# Minibinder mutations against a *Penicillium vulpinum* terpene synthase domain protein

The binder covers a largely helical, hydrophobic surface of the terpene synthase metal-binding domain-containing protein from *Penicillium vulpinum*.

Target sequence: MTIPFLKNILTIDKKRALPILREWRHWLLNVDSNTVDYFNTIEEYILYRAMNIGIRPCGPTMRFVMELDVTEEEVELANPILWYVCATIALTNDYWSWHKEALHAGPEHQMKIMSGVVILMKEKKVEAPEALEMLKQLACEYEQKVVDMCAGIFSKYPCASKDFHAYIQGQLWLVAGNNY

Starting binder sequence: SELEEFTEELMEEVYETYEFDEEMLFPVFFFRFMLSIAAKRGNEKMFKFLLPAFKELLKEYEKKNS

The predicted pose of the binder on its target:
Amino acid sequence: MTIPFLKNILTIDKKRALPILREWRHWLLNVDSNTVDYFNTIEEYILYRAMNIGIRPCGPTMRFVMELDVTEEEVELANPILWYVCATIALTNDYWSWHKEALHAGPEHQMKIMSGVVILMKEKKVEAPEALEMLKQLACEYEQKVVDMCAGIFSKYPCASKDFHAYIQGQLWLVAGNNY
Amino acid sequence: SELEEFTEELMEEVYETYEFDEEMLFPVFFFRFMLSIAAKRGNEKMFKFLLPAFKELLKEYEKKNS
């Protein structure tokens, strides 16, 4: 994320921009460098990876771009959905990028790639083709979870504000743009 | 919508033009997300703000990897 962009969002909508900047600062201060060997399970990897792609800034950014006013309670209702959105995106990226990353690393370094493929190969004791299928299936399961959770919100809160419903619709738009 | 079609064509061109490394994963995704949302909402003012910012990100990446 470029410094000019972060400066410019304050001129557009300071109220909605400030939470974006707070989350970007938090992410920058807490981003670290881990090797793939740090993770024992795909679940541990997903938790790290979703945080590493900046799950915290995505919420306020969606509200900024869509010019939404939602309550703190409504944000908390959406946060589990947003987590699955970011997890789906991380897994889908690992799936689609594997062959390129594997080719670049070469045979002797493939097991060092920071990718869910490597984690699954180690955890499940499978080779890359099967790990890729497991990763694809997991990403699809997480995407379906987003769809189901959003439908549940629309059903449970039909009289909630238009802004809250738009925020939930934003979750669907975000995950759908990540086709595979 | 016209903005949605423009955004889809833009992202196809971007992915055809650039080979992004891991450090660009989040910034490129983040701009794709923001542009797509602005387009979906028909918010032309926000879209016109976001588009130059995305192009600046791409220019900085080109200089780094030229």

The binder's second helix lies across target C58, T61, M62, V65, M66, W173 and L174, while its third rests against target F5, N8, I9 and I12. All structures are computed, and the effect of each mutation is inferred from a predicted interface rather than measured. Each design modifies, and is compared with, the best design so far, initially the starting binder. Residues belong to the binder unless marked as the target's.

## E19D/F29Q

Loop residue E19 grazes target K100, and F29 in the second helix contacts target I89 and L174. Together the mutations are predicted to be damaging, and no reliable pose emerges. A polar amide probably suits those aliphatic neighbours poorly, although the two effects cannot be separated.

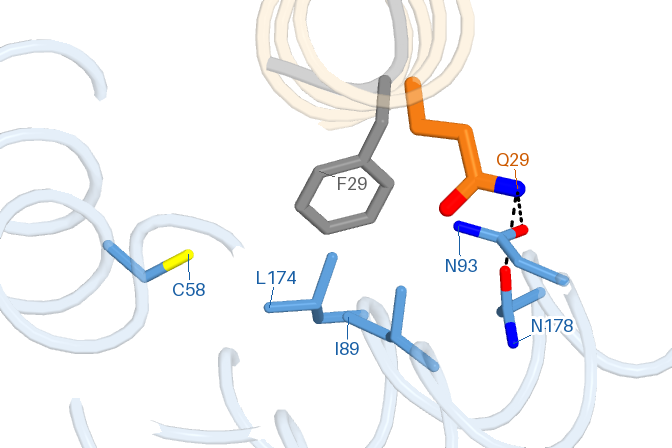
F29Q near target I89 and L174, with the old side chain gray, the new one orange and target residues blue. The close-ups each come from a single predicted structure, whose polar contacts are dashed; only those that persist from model to model count as bonds in the text.

## L50E

L50, in the third helix, rests against target F5. Glutamate here is predicted to be severely damaging. The binder cannot be placed with confidence, plausibly because a charge is costly to bury on this hydrophobic patch.

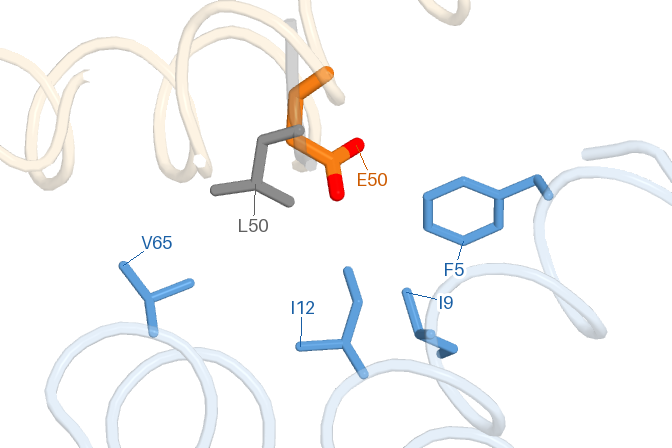
L50E with target F5, I9, I12 and V65.

## R41L

R41, near the end of the second helix, lies against target M66 and hydrogen-bonds to its backbone. The change is predicted to be damaging. Leucine still touches that methionine but cannot supply the hydrogen bond, which may explain the decline. N43 also loses its bond to target E67, and I37 its contact with target W173.

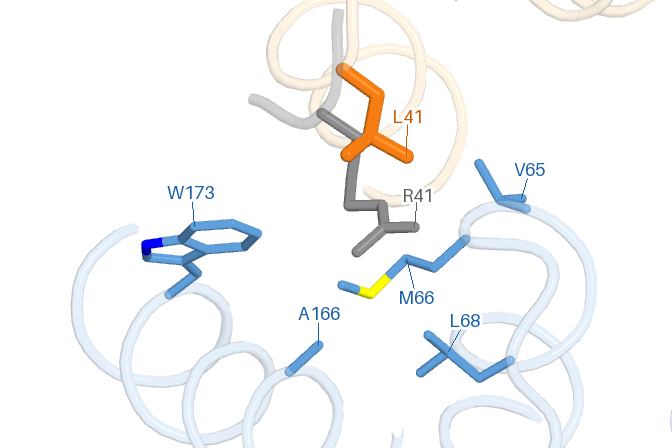
R41L with target V65, M66 and L68.

## F31W

F31, in the second helix, contacts target M1 and F5. Tryptophan is predicted to be tolerated, with no clear gain, so it is not kept. It retains only the contact with target F5, where one aromatic ring can apparently stand in for another.

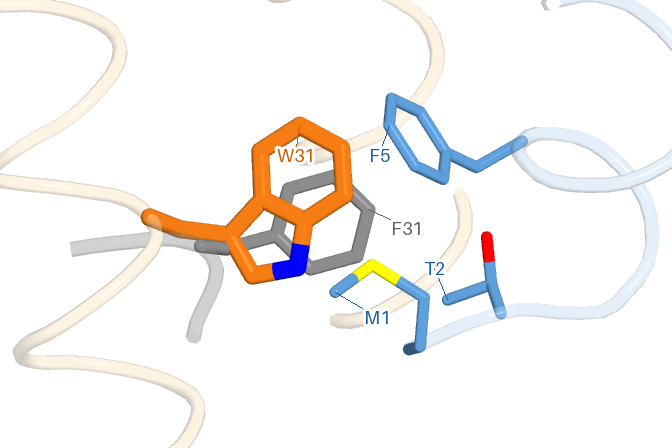
F31W with target M1, T2 and F5.

## F20H

F20 sits in a loop, just within reach of target K100. The prediction for histidine is damaging, with no dependable pose. So faint a contact does not explain the result, though the ring might support the binder's own fold.

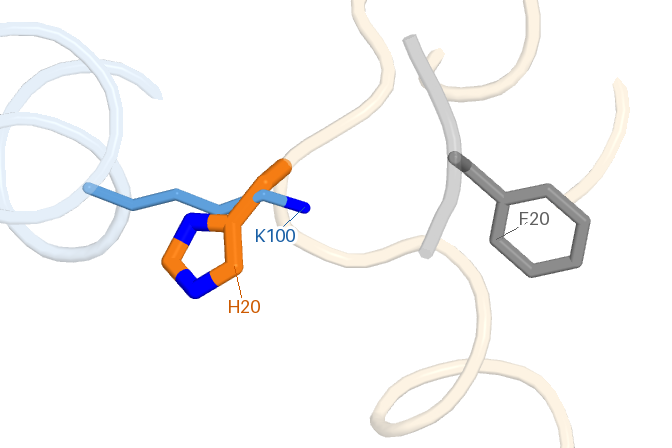
F20H near target K100, with the variant laid onto the earlier design's pose.

## E60S

E60, in the third helix, only brushes target T2. Serine is predicted to be damaging and leaves the placement uncertain. The contacts offer no explanation, but serine's lower helix propensity could contribute.

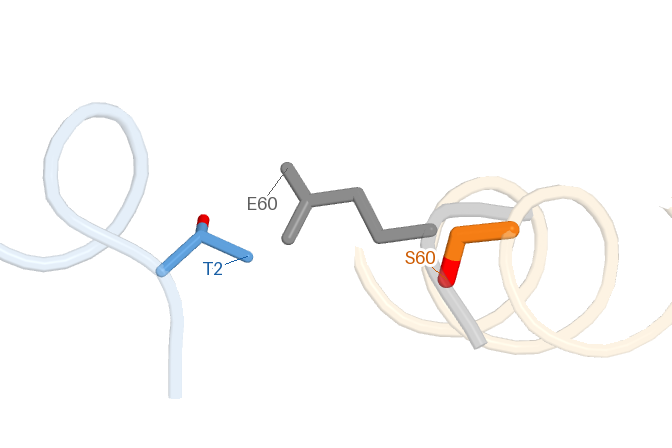
E60S beside target T2.

## F26L/N43D

F26 in the second helix lies over target G54, and loop residue N43 hydrogen-bonds to target E67. This pair is predicted to be highly damaging, and the model finds no trustworthy pose. Aspartate would replace a hydrogen-bond donor with a negative charge facing a glutamate, but the leucine may share responsibility.

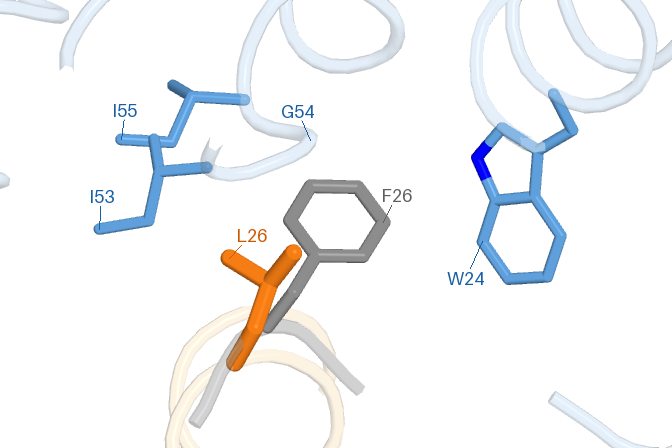
F26L with target W24, I53, G54 and I55.

## F26M

Here F26, which covers target G54, changes alone. Methionine is predicted to be advantageous, and this becomes the best design so far. M26 reaches target I55 and Y180, suggesting that a flexible, unbranched chain fits better than a rigid ring. Elsewhere, F29 gains target I55, F33 gains target C58, and R41 forms a salt bridge with target D163.

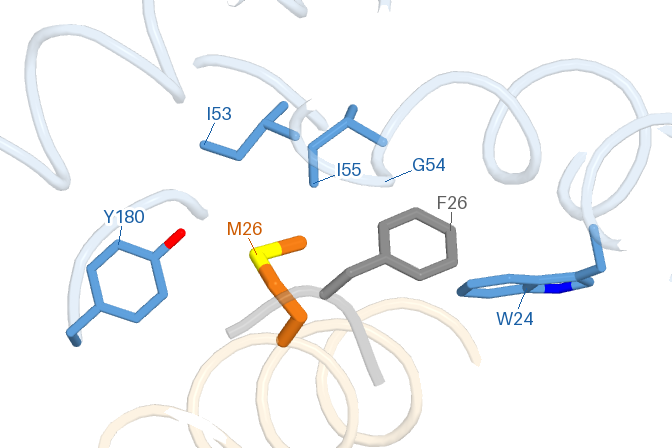
F26M with target G54, I55 and Y180.

## F31Y

With M26 in place, F31 still contacts target M1 and F5. Adding a hydroxyl is predicted to be strongly damaging. Tyrosine only skims target T2 and F5, while A53 loses target F5 and the R41 salt bridge disappears. Since the larger tryptophan was tolerated in the starting binder, the hydroxyl's polarity or position is a likelier cause than bulk.

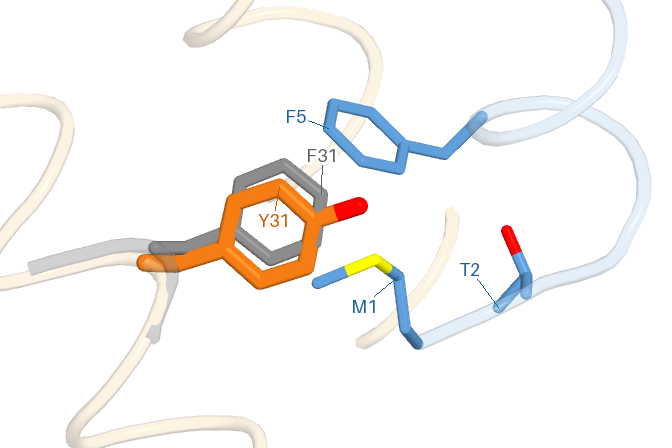
F31Y with target M1, T2 and F5.

## F31I

The same ring, against target M1 and F5, is exchanged for a branched aliphatic chain. The predicted effect is very damaging, and no credible pose results. Taken together, the variants suggest that this position needs a flat aromatic face without a hydroxyl at its tip.

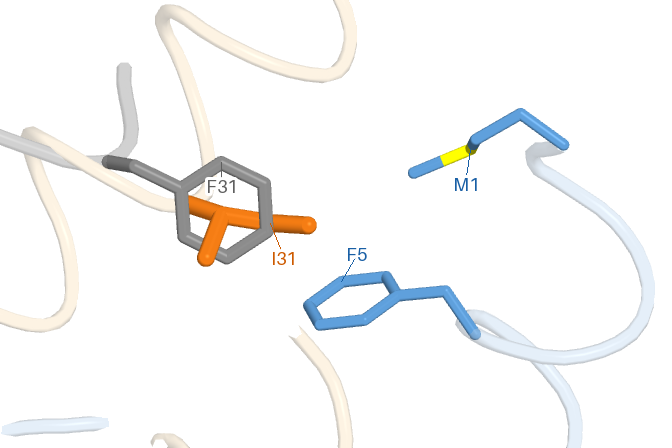
F31I with target M1 and F5.

## R41E

R41 now pairs with target D163, besides touching target M66 and bonding to its backbone. Reversing the charge is predicted to be severely damaging. Glutamate keeps only the nonpolar contact, and N43 loses a hydrogen bond to the backbone of target V65. Like leucine, glutamate cannot donate arginine's hydrogen bond, and it may also repel target D163.

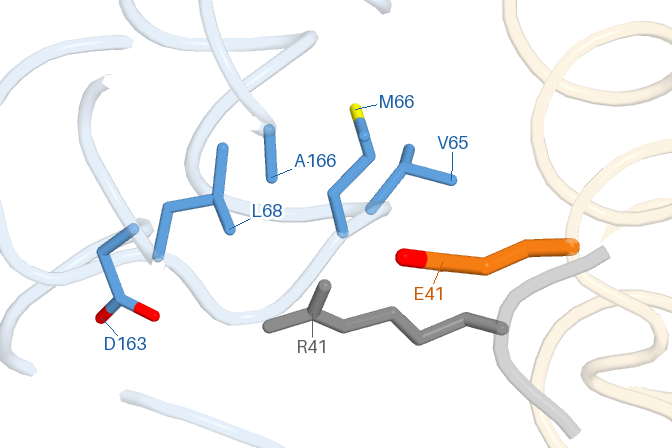
R41E with target V65, M66 and D163.

## I37L

In the best design so far, I37 of the second helix touches target M62 and V65. Its isomer is predicted to be advantageous and is carried forward alongside M26. Leucine keeps both contacts and adds target M66 and W173, while M26 gains target W24 and F33 gains target T61. Branching farther from the backbone probably fills this hydrophobic site better, and generally suits a helix.

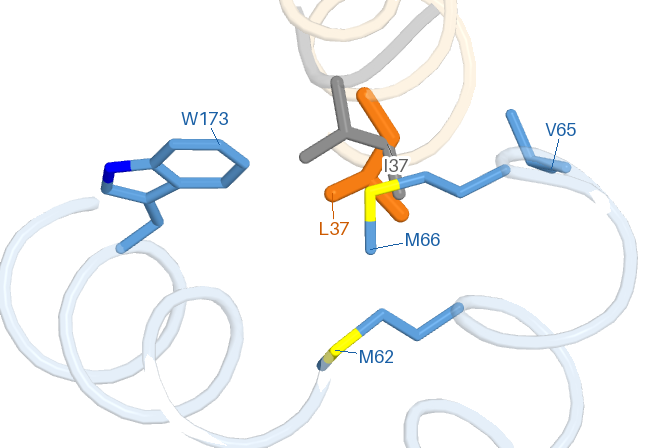
I37L with target M62, V65, M66 and W173.

## F33M/A53N

F33 in the second helix contacts target C58, T61, M62 and L174, and A53 in the third touches target F5. The combination is predicted to be advantageous, so both mutations join the best design so far. M33 keeps all of those neighbours except target M62. N53 stays against target F5 and adds a hydrogen bond to target N8. Nearby contacts rearrange, with M26 gaining target I53, M46 gaining target I12 and L37 losing target V65. The new bond and methionine's flexibility could each help, but neither mutation is tested alone.

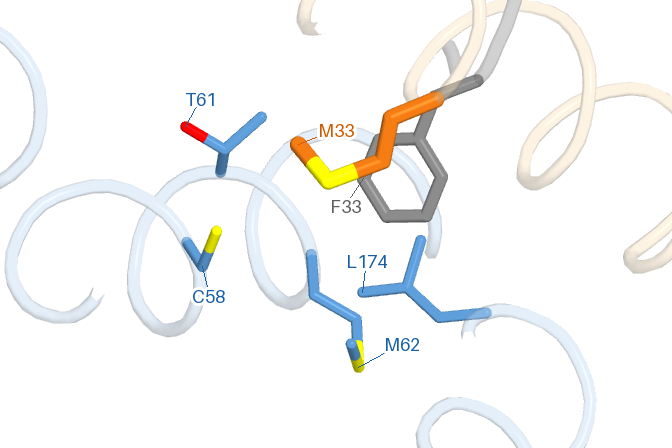
F33M with target C58, T61, M62 and L174.

## K64A

K64, at the end of the third helix, has no lasting contact with the target. Alanine is predicted to be tolerated but no better, and is not adopted. It also stays clear of the target, as expected outside the interface, although Y15 picks up target Y180.

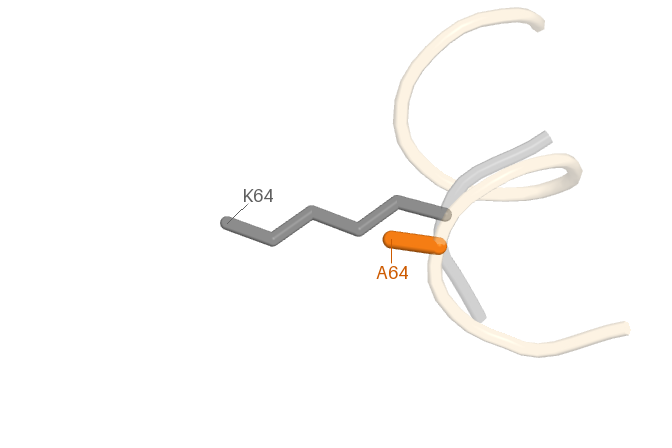
K64A, with no target residue close enough to be drawn.

## P27L

P27, in the second helix, makes a glancing contact with target M1. Leucine is predicted to be tolerated without improvement, so proline stays. L27 reaches target T2 and W24, but F30 trades target M1 and C58 for target T61, and L37 loses target M66. The gains and losses appear to cancel.

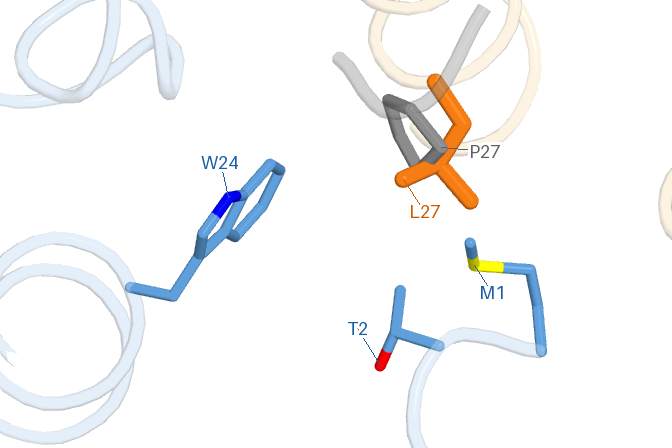
P27L with target M1, T2 and W24.

## F30Y

F30, in the second helix, sits among target M1, W24, P57 and C58. The prediction is that tyrosine is tolerated, with too little change to displace the best design so far. Y30 touches target M1, W24 and T61 and hydrogen-bonds to the last two, but gives up target P57 and C58. These bonds may only repay the cost of burying the hydroxyl.

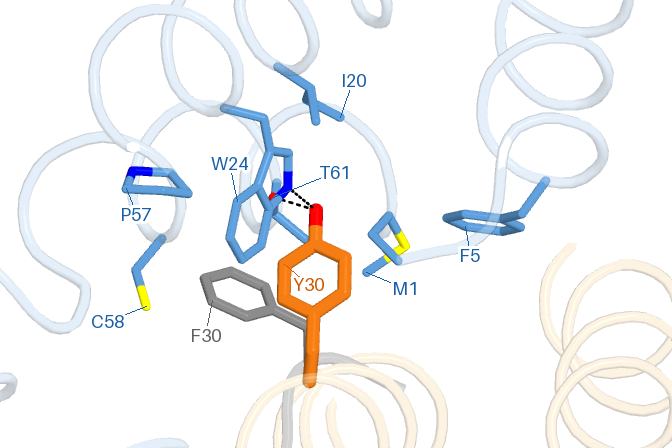
F30Y with target M1, W24, P57, C58 and T61.

## E19Y/E60I

E19 and E60 lie at the margins, lightly touching target K100 and T2, respectively. Replacing both is predicted to be highly damaging. The binder shifts, with M26 losing target I53 and M46 losing target I12. Y19 finds no stable partner, and I60 still only brushes target T2. These marginal contacts do not account for the loss, which cannot be assigned to either mutation.

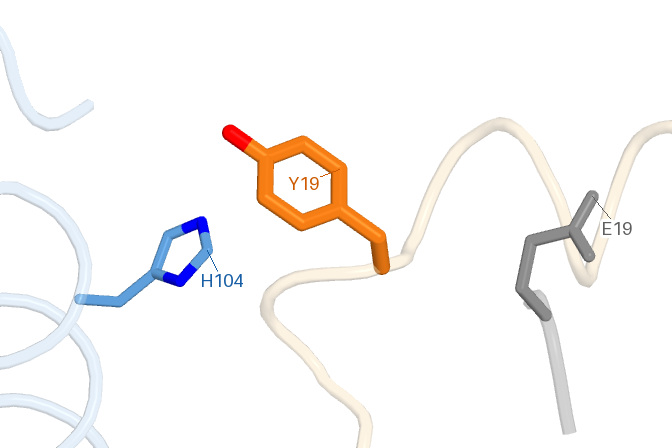
E19Y near target H104, with the old binder laid onto the new pose.

## The resulting design

The best design overall carries F26M/F33M/I37L/A53N. Its interface is modelled with confidence and is predicted to be far better than that of the starting binder.

Final binder sequence: SELEEFTEELMEEVYETYEFDEEMLMPVFFFRMMLSLAAKRGNEKMFKFLLPNFKELLKEYEKKNS

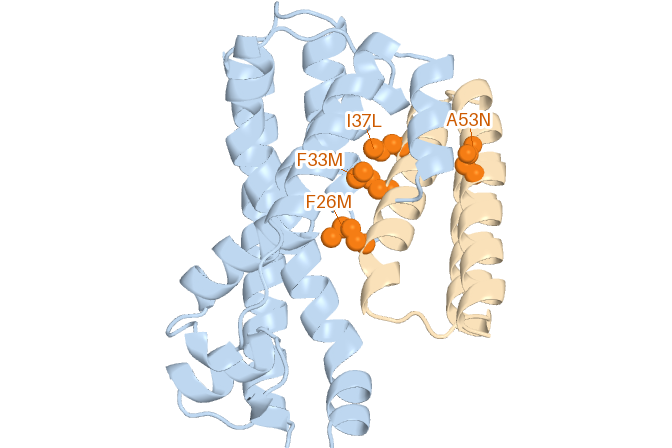
The final complex, with the target pale blue, the binder pale orange and side chains that differ from the start as orange spheres.

## What the target wants from a binder

The predictions favor a continuous hydrophobic face on the second helix, with flexible methionine at 26 against target W24 and I53, and leucine at 37 against target M62, M66 and W173. F29, F30, M33 and M34 fill the space between them. Position 30 accepts phenylalanine or tyrosine, whereas position 31 favors phenylalanine or tryptophan against target F5. On the third helix, M46, F49 and L50 cover the patch formed by target F5, I9, I12 and V65.

At the rim, the favored design has hydrogen-bond donors: R41 to the backbone of target M66, N43 to target V65 and E67, and N53 to target N8. M33 and N53 are supported only as a pair.

The predictions argue against negative charge at 41 or 50, leucine at 41, and tyrosine or isoleucine at 31. They also discourage treating lightly contacting positions as free to change, since both F20H and E60S are predicted to be damaging.